The binder, a nanobody, covers a largely hydrophobic face of a Roadblock/LAMTOR2 domain-containing protein from Prostigmata mites. The surface takes in a strand and its preceding loop, parts of the neighboring helices and the C-terminal tail.

Target sequence: MNKFPPTMSLSEELRRDLNHLINTTEGLQAILITDRDGIPIIKATTDRPPELSLKPNFLLSTGIACEQASKLGSGRCKTITCLYDTFQIIHFNHQPIMITLIASEEANTGFLLSLESQFDPILSPLKKIVHVK

Starting nanobody: QVQLVESGGGLVQAGGSLRLSCAASGSITDLHMMGWYRQAPGKQREVVATSTTGFEPGYADSVKGRFTISRDNDKNTVDLQMNNLKPEDTADYYCRALEFVSSYGLANYWGQGTQVTVSS

Here is the predicted structure of the unmutated complex.
């Protein structure tokens, strides 16, 4: 791969793409990506990051929530939506990757849910987390 | 391609300390995460501690307050300082790394492991 003079890490290119999605989606405040173990991979936020996006324990809690919801006898939980008084959270379970959206309470929940398909170009390469040797 | 080599394992008495080190070598593009997992005989491999660029370190509940992960991006190393060791910490300890090999491409690497035995 011929890298035109790279002055930033490759993870910053992914973050920029996530920031574009934030900037074009009304009310969306953060996107967080983890692997299946809750290991954080990357985050993107607005200029005023939501408090939850700053807390590593939050990512562990989301993994626990999805795991518990998957124990209800109906298979793997695909999506969890939490509506709080001042914000909302959506977790898309795309094993081995999890995507978490944090948005204002005024954001259109249905529209946020529809964003799942817009992650496909981003997710396909990330889902290939495999052993190299 | 990246190779991970662990060192620092051994036999130690309960209450003692060990420091594990993992060095990454080879054609390194962008090491994004380095971390430590462990596997005791007959048990599943579990996360111990992780260091991901842009995030605070993560620790398993069983090791919080006793273990400290530190990463040196100039040397491409990750260390695990293990204090107040307990017999239940006995395991093979494995280094893991995630590398961005393109804007969206992640490669996952594992070391061959180093044995830690904690005797009572």
């Amino acid at each position: 791969m011929n890298k035109f003079p790279p002055t930033m890490s490759l993870s910053e290119e992914l973050r920029r793409d996530l920031n574009h999605l934030i900037n074009t989606t009304e009310g969306l405040q953060a996107i967080l990506i983890t692997d299946r173990d809750g290991i954080p991979i990357i985050k993107a936020t607005t200029d005023r990051p939501p408090e939850l996006s700053l807390k590593p324990n939050f990512l562990l809690s989301t993994g626990i929530a999805c795991e518990q919801a998957s124990k209800l006898g109906s298979g793997r939980c695909k999506t969890i939506t939490c509506l709080y008084d001042t914000f909302q959270i959506i977790h898309f379970n795309h094993q081995p990757i999890m995507i978490t959206l944090i948005a204002s309470e005024e954001a259109n929940t249905g529209f946020l849910l529809s964003l799942e398909s817009q992650f496909d170009p981003i997710l396909s390469p990330l889902k290939k987390i495999v052993h190299v040797k | 391609q990246v190779q991970l080599v662990e060192s620092g394992g051994g036999l130690v008495q309960a209450g003692g300390s060990l420091r594990l080190s993992c060095a990454a070598s080879g054609s390194i593009t962008d090491l994004h995460m380095m971390g430590w997992y462990r596997q005791a005989p007959g048990k599943q491999r579990e996360v111990v501690a992780t260091s991901t660029t842009g995030f605070e370190p993560g620790y398993a509940d069983s090791v919080k307050g006793r273990f400290t992960i530190s990463r040196d991006n100039d040397k491409n190393t990750v260390d695990l300082q293990m204090n107040n060791l307990k017999p239940e910490d006995t395991a093979d300890y494995y280094c893991r790394a995630l590398e961005f090999v393109s804007s969206y491409g992640l490669a996952n690497y594992w070391g061959q492991g180093t044995q830690v035995t904690v005797s009572s």

All structures and binding changes here are computed from modelled interfaces, and none is measured. Numbering runs sequentially along each chain, without an antibody scheme. Each step applies swaps to the baseline, the best design so far. Swapped residues belong to the binder, and the residues they touch belong to the target.

Step 1 is Phe55→Asp/Arg96→His/Ser103→Phe. In CDR2, Phe55 packs against target Pro40, Ile42, Lys43 and Leu59; in CDR3, Arg96 forms a salt bridge with Asp35 and Ser103 hydrogen-bonds to Glu13. Honestly, the prediction looks like a large step backward. No reliable pose emerges. Putting a charge on a greasy patch and removing a salt bridge could both hurt.

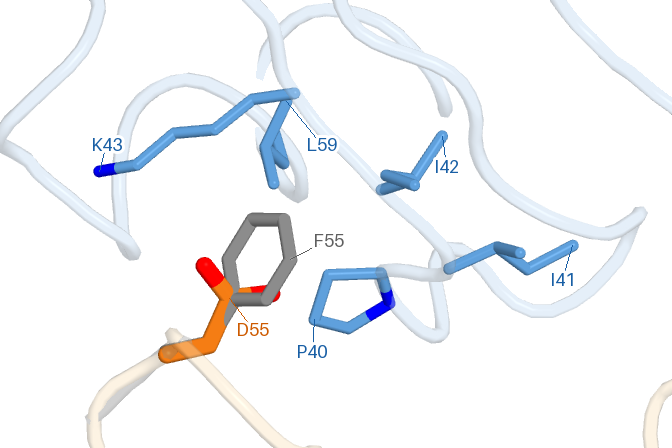
Phe55→Asp overlaid on the earlier pose near target Pro40, Ile42 and Leu59, with the old side chain gray, the new one orange and target residues blue. The close-ups each come from a single predicted structure, whose polar contacts are dashed; the text counts only contacts that most of the models share.

Step 2, Ser102→Glu/Asn108→Arg/Tyr109→Val, stays in CDR3. Ser102 grazes target Leu10, Asn108 brushes Val130 through Val132 in the tail, and Tyr109 has no lasting contact. The change sharply decreases predicted affinity. The model cannot place the binder confidently, which such light contacts do not explain.

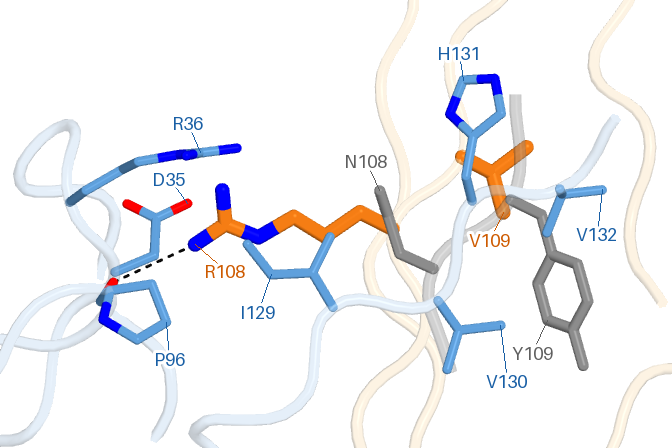
Asn108→Arg and Tyr109→Val beside target Ile129, Val130, His131 and Val132.

Step 3 makes Ser102→Ala/Asn108→Arg, at the same light contacts with target Leu10 and the tail. Following these swaps, the modelled complex is about equally stable. Arg108 packs on Ile129 and pairs backbones with Val130, while binder Asp30 and Ser103 lose their hydrogen bonds. Gains and losses may cancel, and Arg108 alone seems unlikely to explain step 2.

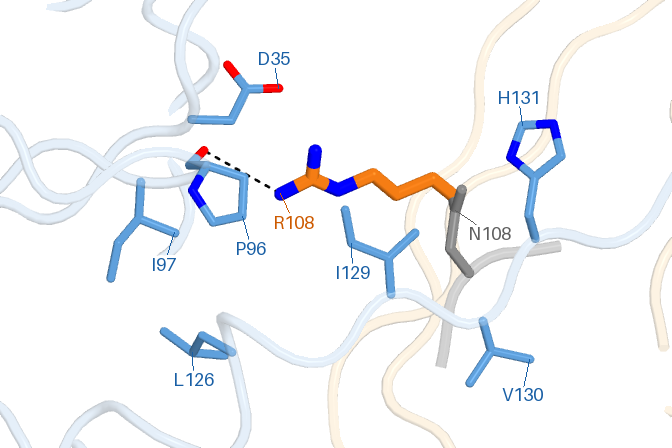
Asn108→Arg near target Ile129, Val130 and His131.

Step 4 is Thr52→Met/Ser103→Thr. Thr52 in CDR2 hydrogen-bonds to the backbone of target Pro40 and packs on Pro40 and Ile41; Ser103 meets Glu13. The variant is predicted to bind far less strongly. It has no dependable pose. Methionine lacks threonine's hydroxyl and may crowd the strand, though Thr103 could share the blame.

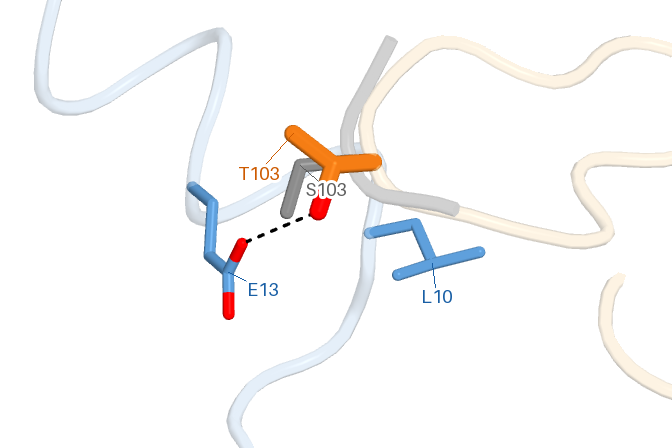
Ser103→Thr beside target Leu10 and Glu13.

Step 5 brings Asp30→Ser/Tyr109→Trp. Asp30 in CDR1 hydrogen-bonds to the backbone of target Leu10, while Tyr109 holds nothing steadily. As for predicted binding, this variant is much like the baseline. Ser30 only skims Thr7, and Trp109 packs on Val132. Either the Asp30 bond matters little or the new packing offsets its loss.

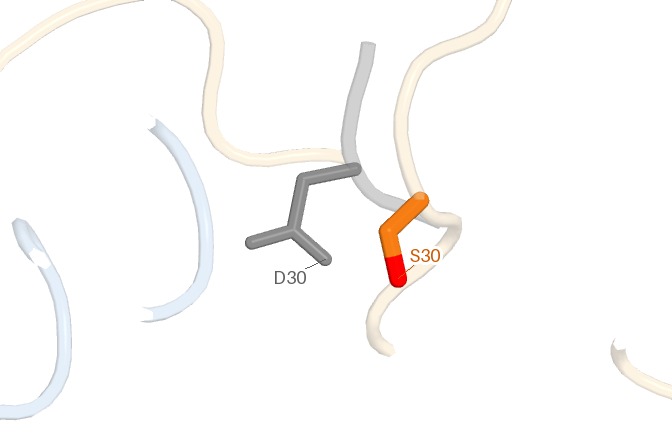
Asp30→Ser with the old binder overlaid on the new pose and no target residue close enough to draw.

Step 6 is Leu98→Thr/Ala107→Ile, both in CDR3. Leu98 has no regular partner, and Ala107 just reaches target Val132. If the binder takes these on, its engagement is expected to be impaired. Ile107 packs on Val130 and Thr98 stays out of contact, while binder Asp30 and Ser103 lose their bonds. Step 3 tolerates those losses, so the cost may lie in the loop's own shape.

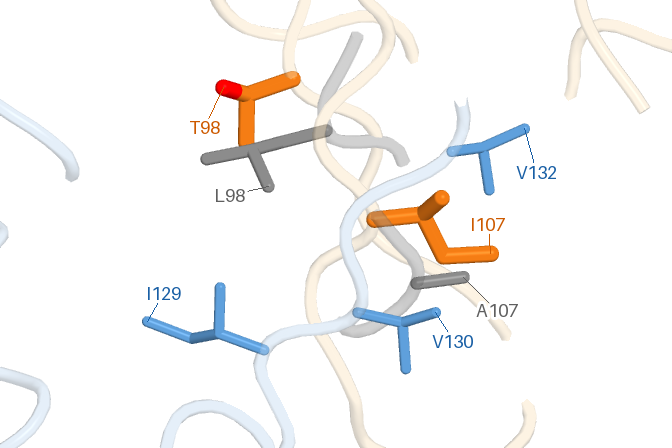
Ala107→Ile and Leu98→Thr near target Ile129, Val130 and Val132.

Step 7 makes His32→Tyr/Ser103→Asp. His32 in CDR1 packs on target Ile41 and hydrogen-bonds to its backbone; Ser103 bonds to Glu13. Honestly, this mutant looks much worse in the model. Its placement is unresolved. Tyrosine may be too long for the strand's edge, and Asp103 could repel Glu13.

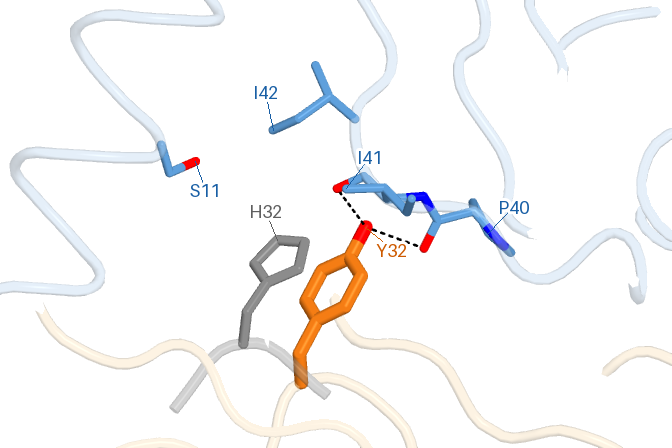
His32→Tyr near target Ser11, Pro40, Ile41 and Ile42.

Step 8 is Gly105→Asp/Ala107→Asp in CDR3, where Gly105 has no stable contact and Ala107 grazes target Val132. The change lowers computed affinity. Asp105 packs on Pro125 and forms a salt bridge with Lys128, and Asp107 finds no partner. Binder Met33, Tyr37 and Phe55 lose contacts with Ile39, Asp37 and Leu59, respectively, so the new bridge may come with a poorer fit elsewhere.

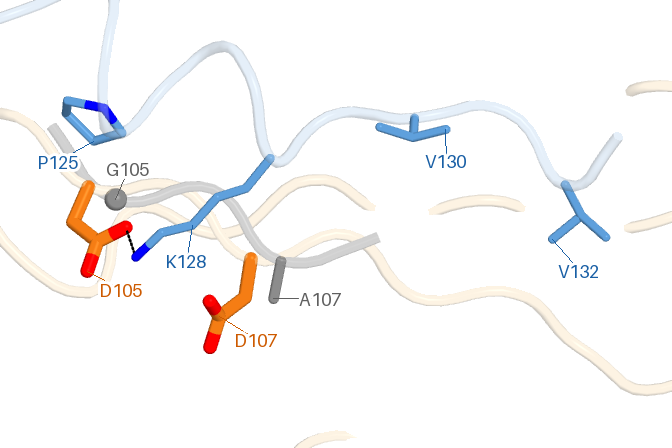
Gly105→Asp and Ala107→Asp near target Pro125, Lys128, Val130 and Val132.

Step 9 combines Leu98→Ile/Gly105→Val/Asn108→Gly. Of the old residues, only Asn108 regularly meets the target, lightly, at the tail. Following these swaps, the predicted complex is less stable. Gly108 pairs backbones with Val130, while Ile98 skims Asp35 and Val105 skims Pro125 and Lys128. The contacts offer no clear cause; branched valine may resist a backbone shape that glycine allows.

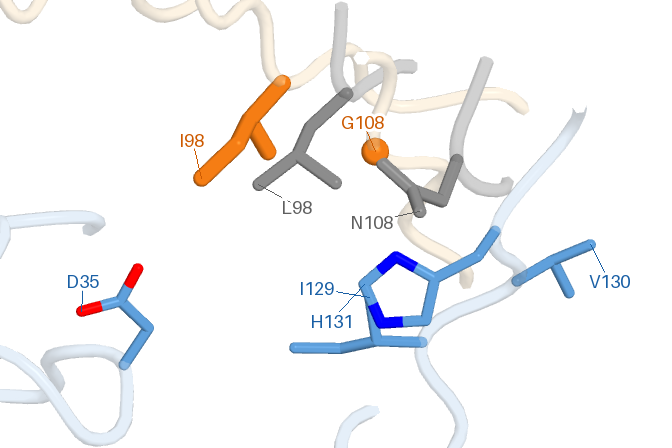
Asn108→Gly and Leu98→Ile near target Asp35, Ile129 and Val130.

Step 10 is Thr50→Arg/Gly54→Ser/Tyr104→Pro. In CDR2, Thr50 packs on target Ile39 and Gly54 brushes Lys43. Tyr104 in CDR3 packs on Leu14, Ile122 and Pro125, hydrogen-bonds to Asp17 and pairs backbones with Leu126. The variant probably binds far less strongly, by the model's estimate. No credible pose is found. Proline removes both the ring and the backbone NH, and arginine seems ill suited to Ile39.

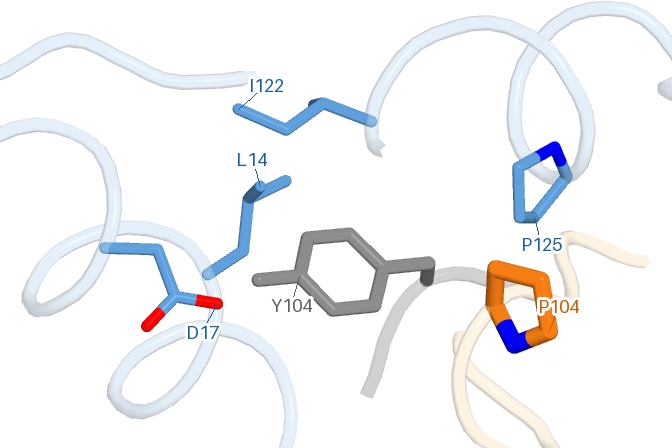
Tyr104→Pro overlaid on the earlier pose beside target Leu14, Asp17, Ile122 and Pro125.

Step 11 makes Arg96→His/Gly105→Ile/Tyr109→Met. Arg96 bridges to target Asp35, and the other two have no persistent contacts. On this binder, the swaps mean much looser predicted binding. The pose is uncertain. Short, mostly neutral histidine probably cannot replace the salt bridge, but as in step 1 it is not tested alone.

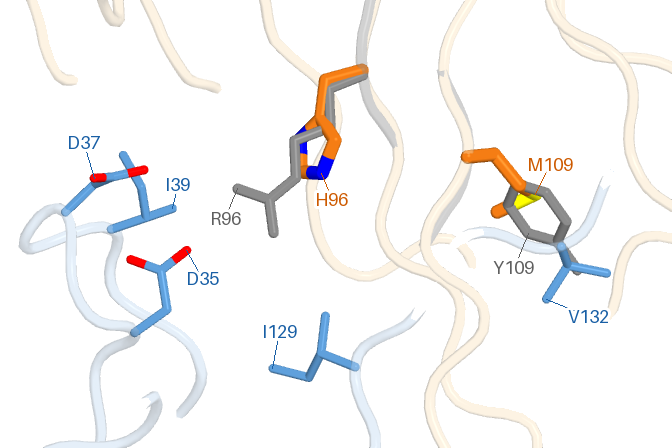
Arg96→His and Tyr109→Met overlaid on the earlier pose near target Asp35, Asp37 and Val132.

Step 12 is His32→Asn/Ser102→Gly/Asn108→Asp. His32 holds target Ile41, while Ser102 and Asn108 lightly touch Leu10 and the tail. With these swaps, engagement is expected to be enhanced, and the variant becomes the baseline. Asn32 keeps the hydrogen bond to Ile41, and Gly102 still grazes Leu10. Asp108 packs on Ile129 and pairs backbones with both Val130 and Val132, while binder Phe100 gains Ile41 and Leu126. Longer pairing with the tail may help, though no swap is isolated.

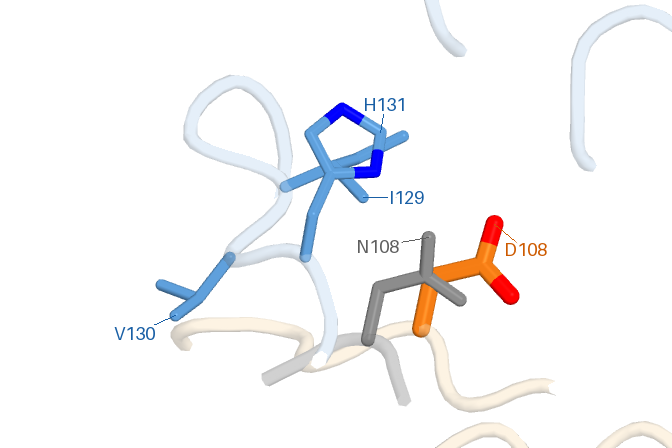
Asn108→Asp beside target Ile129, Val130 and His131.

Step 13 makes Phe100→Lys/Gly105→Leu/Leu106→Tyr in CDR3. Phe100 packs on target Ser11, Leu14, Ile41 and Leu126, and Gly105 brushes Pro125 and Leu126. Leu106 packs on Ile41 and Leu126 and pairs backbones with Val130. Honestly, the computed result looks like a major setback. The binder has no trustworthy placement. Lysine would bring charge into a hydrophobic pocket, and the two larger residues may crowd it.

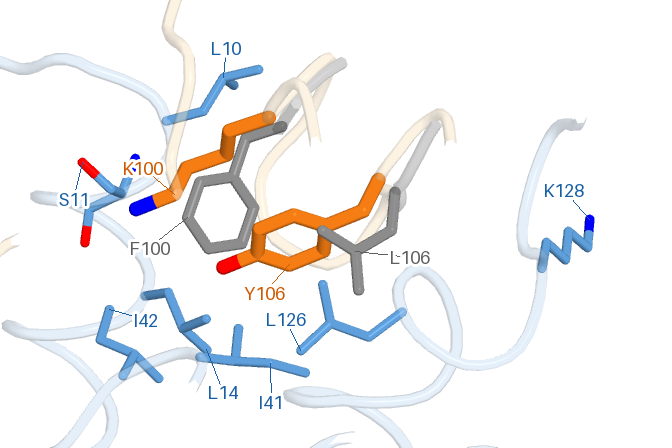
Leu106→Tyr and Phe100→Lys overlaid on the earlier pose near target Leu14, Ile41 and Leu126.

Step 14 is Thr52→Asn/Gly105→Asn. Thr52 bonds to the target Pro40 backbone and packs on Pro40 and Ile41; Gly105 skims Pro125 and Leu126. The change greatly reduces predicted affinity. Asn52 keeps its hold on Pro40 but loses Ile41, Asn105 grazes Pro125, and binder Phe100 leaves Leu126. These modest shifts hardly explain so large a drop, though threonine's methyl and glycine's flexibility may both matter.

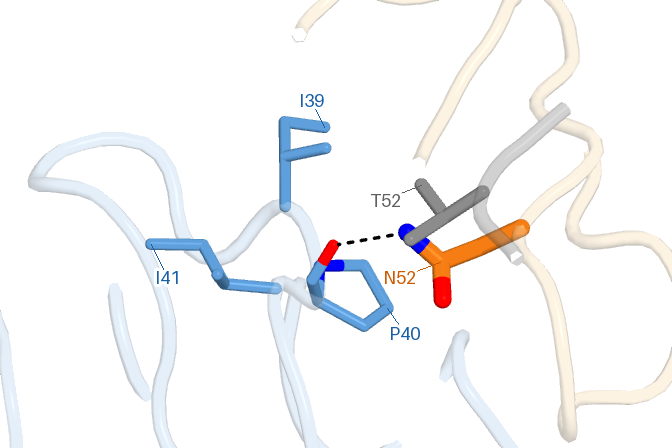
Thr52→Asn beside target Ile39, Pro40 and Ile41.

Step 15 brings Phe100→Trp/Gly102→Glu. Phe100 lies against target Ser11, Leu14, Ile41 and Leu126, and Gly102 barely reaches Leu10. Following the swaps, the modelled complex is more stable, and both carry forward. Trp100 keeps those partners and adds Leu10 and Ile42, while Glu102 has no steady contact here. The larger ring plausibly fills the pocket better, although Glu102 may contribute.

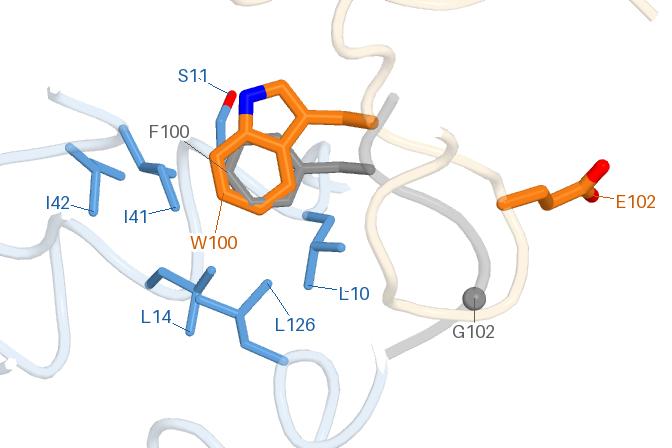
Phe100→Trp and Gly102→Glu near target Leu10, Leu14, Ile41 and Leu126.

Step 16 is Asn32→Val/Gly58→Phe. Asn32 hydrogen-bonds to the target Ile41 backbone, and Gly58 in CDR2 brushes Pro56. The variant is predicted to bind less strongly. Val32 packs on Ile41 without the bond, and Phe58 packs on Pro56, Asn57 and Leu60. The added packing apparently fails to repay the lost hydrogen bond or the lost glycine.

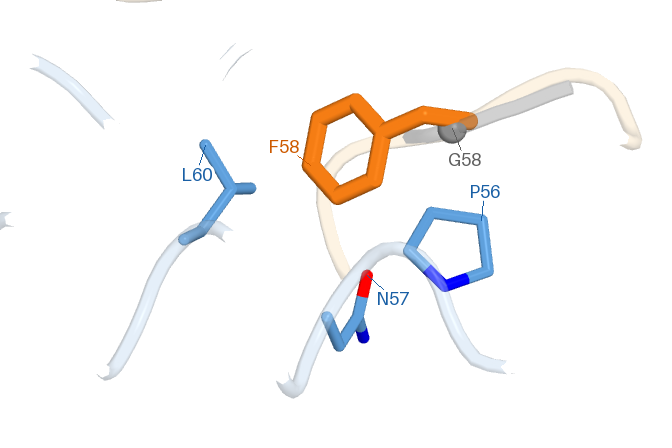
Gly58→Phe beside target Pro56, Asn57 and Leu60.

Step 17 makes Met33→Phe/Thr53→Ile. Met33 in CDR1 packs on target Ile39, and Thr53 in CDR2 has no lasting partner. Here the model predicts tighter binding, and this becomes the baseline. Phe33 still packs on Ile39, and Ile53 stays out of contact. Framework Tyr37 regains its hydrogen bond to target Asp37, and binder Phe55 adds Ile41. The swaps may seat the binder better around Ile39, but their shares are unknown.

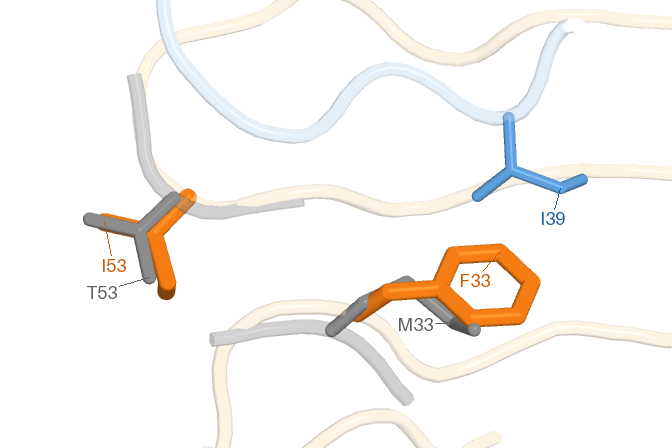
Met33→Phe and Thr53→Ile with target Ile39.

Step 18 is Phe55→Trp/Leu106→Asn. Phe55 packs along target Pro40 through Lys43, while Leu106 packs on Ile41, Leu126 and Ile129 and pairs backbones with Val130. If the binder takes these on, the model expects badly impaired engagement. Trp55 trades Ile41 and Ile42 for Leu32, Pro56 and Leu59. Asn106 touches only His131, and binder Arg96 loses a salt bridge to Asp37. Giving up hydrophobic packing around Ile41 is a likely cause.

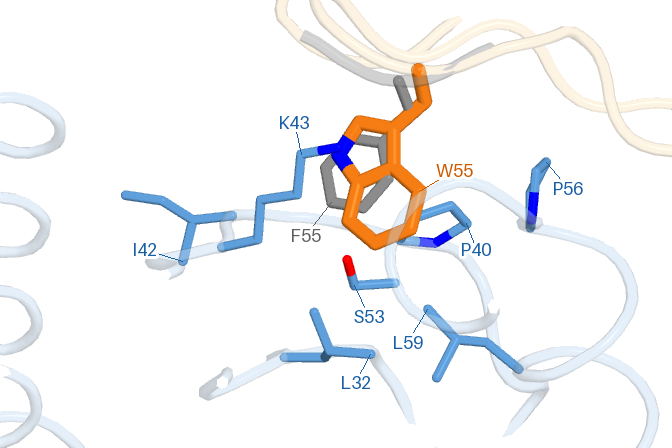
Phe55→Trp near target Leu32, Pro40, Lys43, Pro56 and Leu59.

The best design overall comes from step 17 and carries His32→Asn/Met33→Phe/Thr53→Ile/Phe100→Trp/Ser102→Glu/Asn108→Asp. It has a confidently modelled interface and is predicted to bind far better than the start.

Final nanobody: QVQLVESGGGLVQAGGSLRLSCAASGSITDLNFMGWYRQAPGKQREVVATSTIGFEPGYADSVKGRFTISRDNDKNTVDLQMNNLKPEDTADYYCRALEWVESYGLADYWGQGTQVTVSS

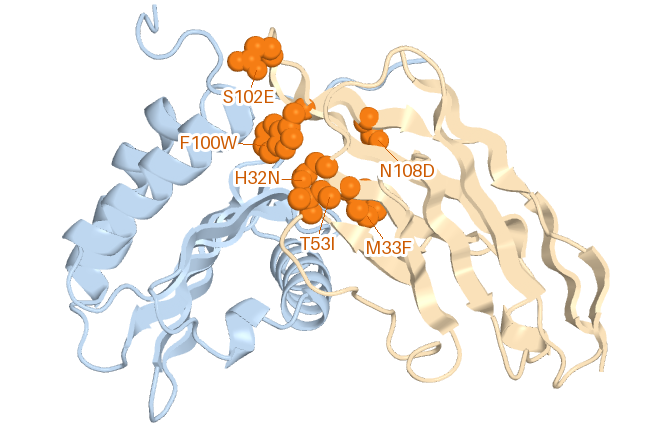
The whole final complex, with the target pale blue, the binder pale orange and side chains that differ from the start as orange spheres.

For this target, the predictions favor hydrophobic packing around Ile41, framed by backbone hydrogen bonds. Binder Trp100 and Leu106 cover the patch of target Leu10, Leu14, Ile41, Leu126 and Ile129, while binder Phe33 and Phe55 cover Ile39 through Lys43. Compact polar residues suit the strand's edge, with binder Asn32 and Thr52 bonding to the Ile41 and Pro40 backbones. Binder Arg96 complements target Asp35 and Asp37, and binder Leu106 and Asp108 pair with the tail's backbone at Val130 and Val132.

The predictions disfavor charged or polar replacements at binder positions 55, 100 and 106, and the loss of Arg96, Thr52 or hydrogen bonding at position 32. Every variant replacing binder Ser103, Tyr104 or Gly105 also fares worse. All these swaps come with others, so each caution is an inference, and extra contacts at the rim do not reliably improve predicted binding.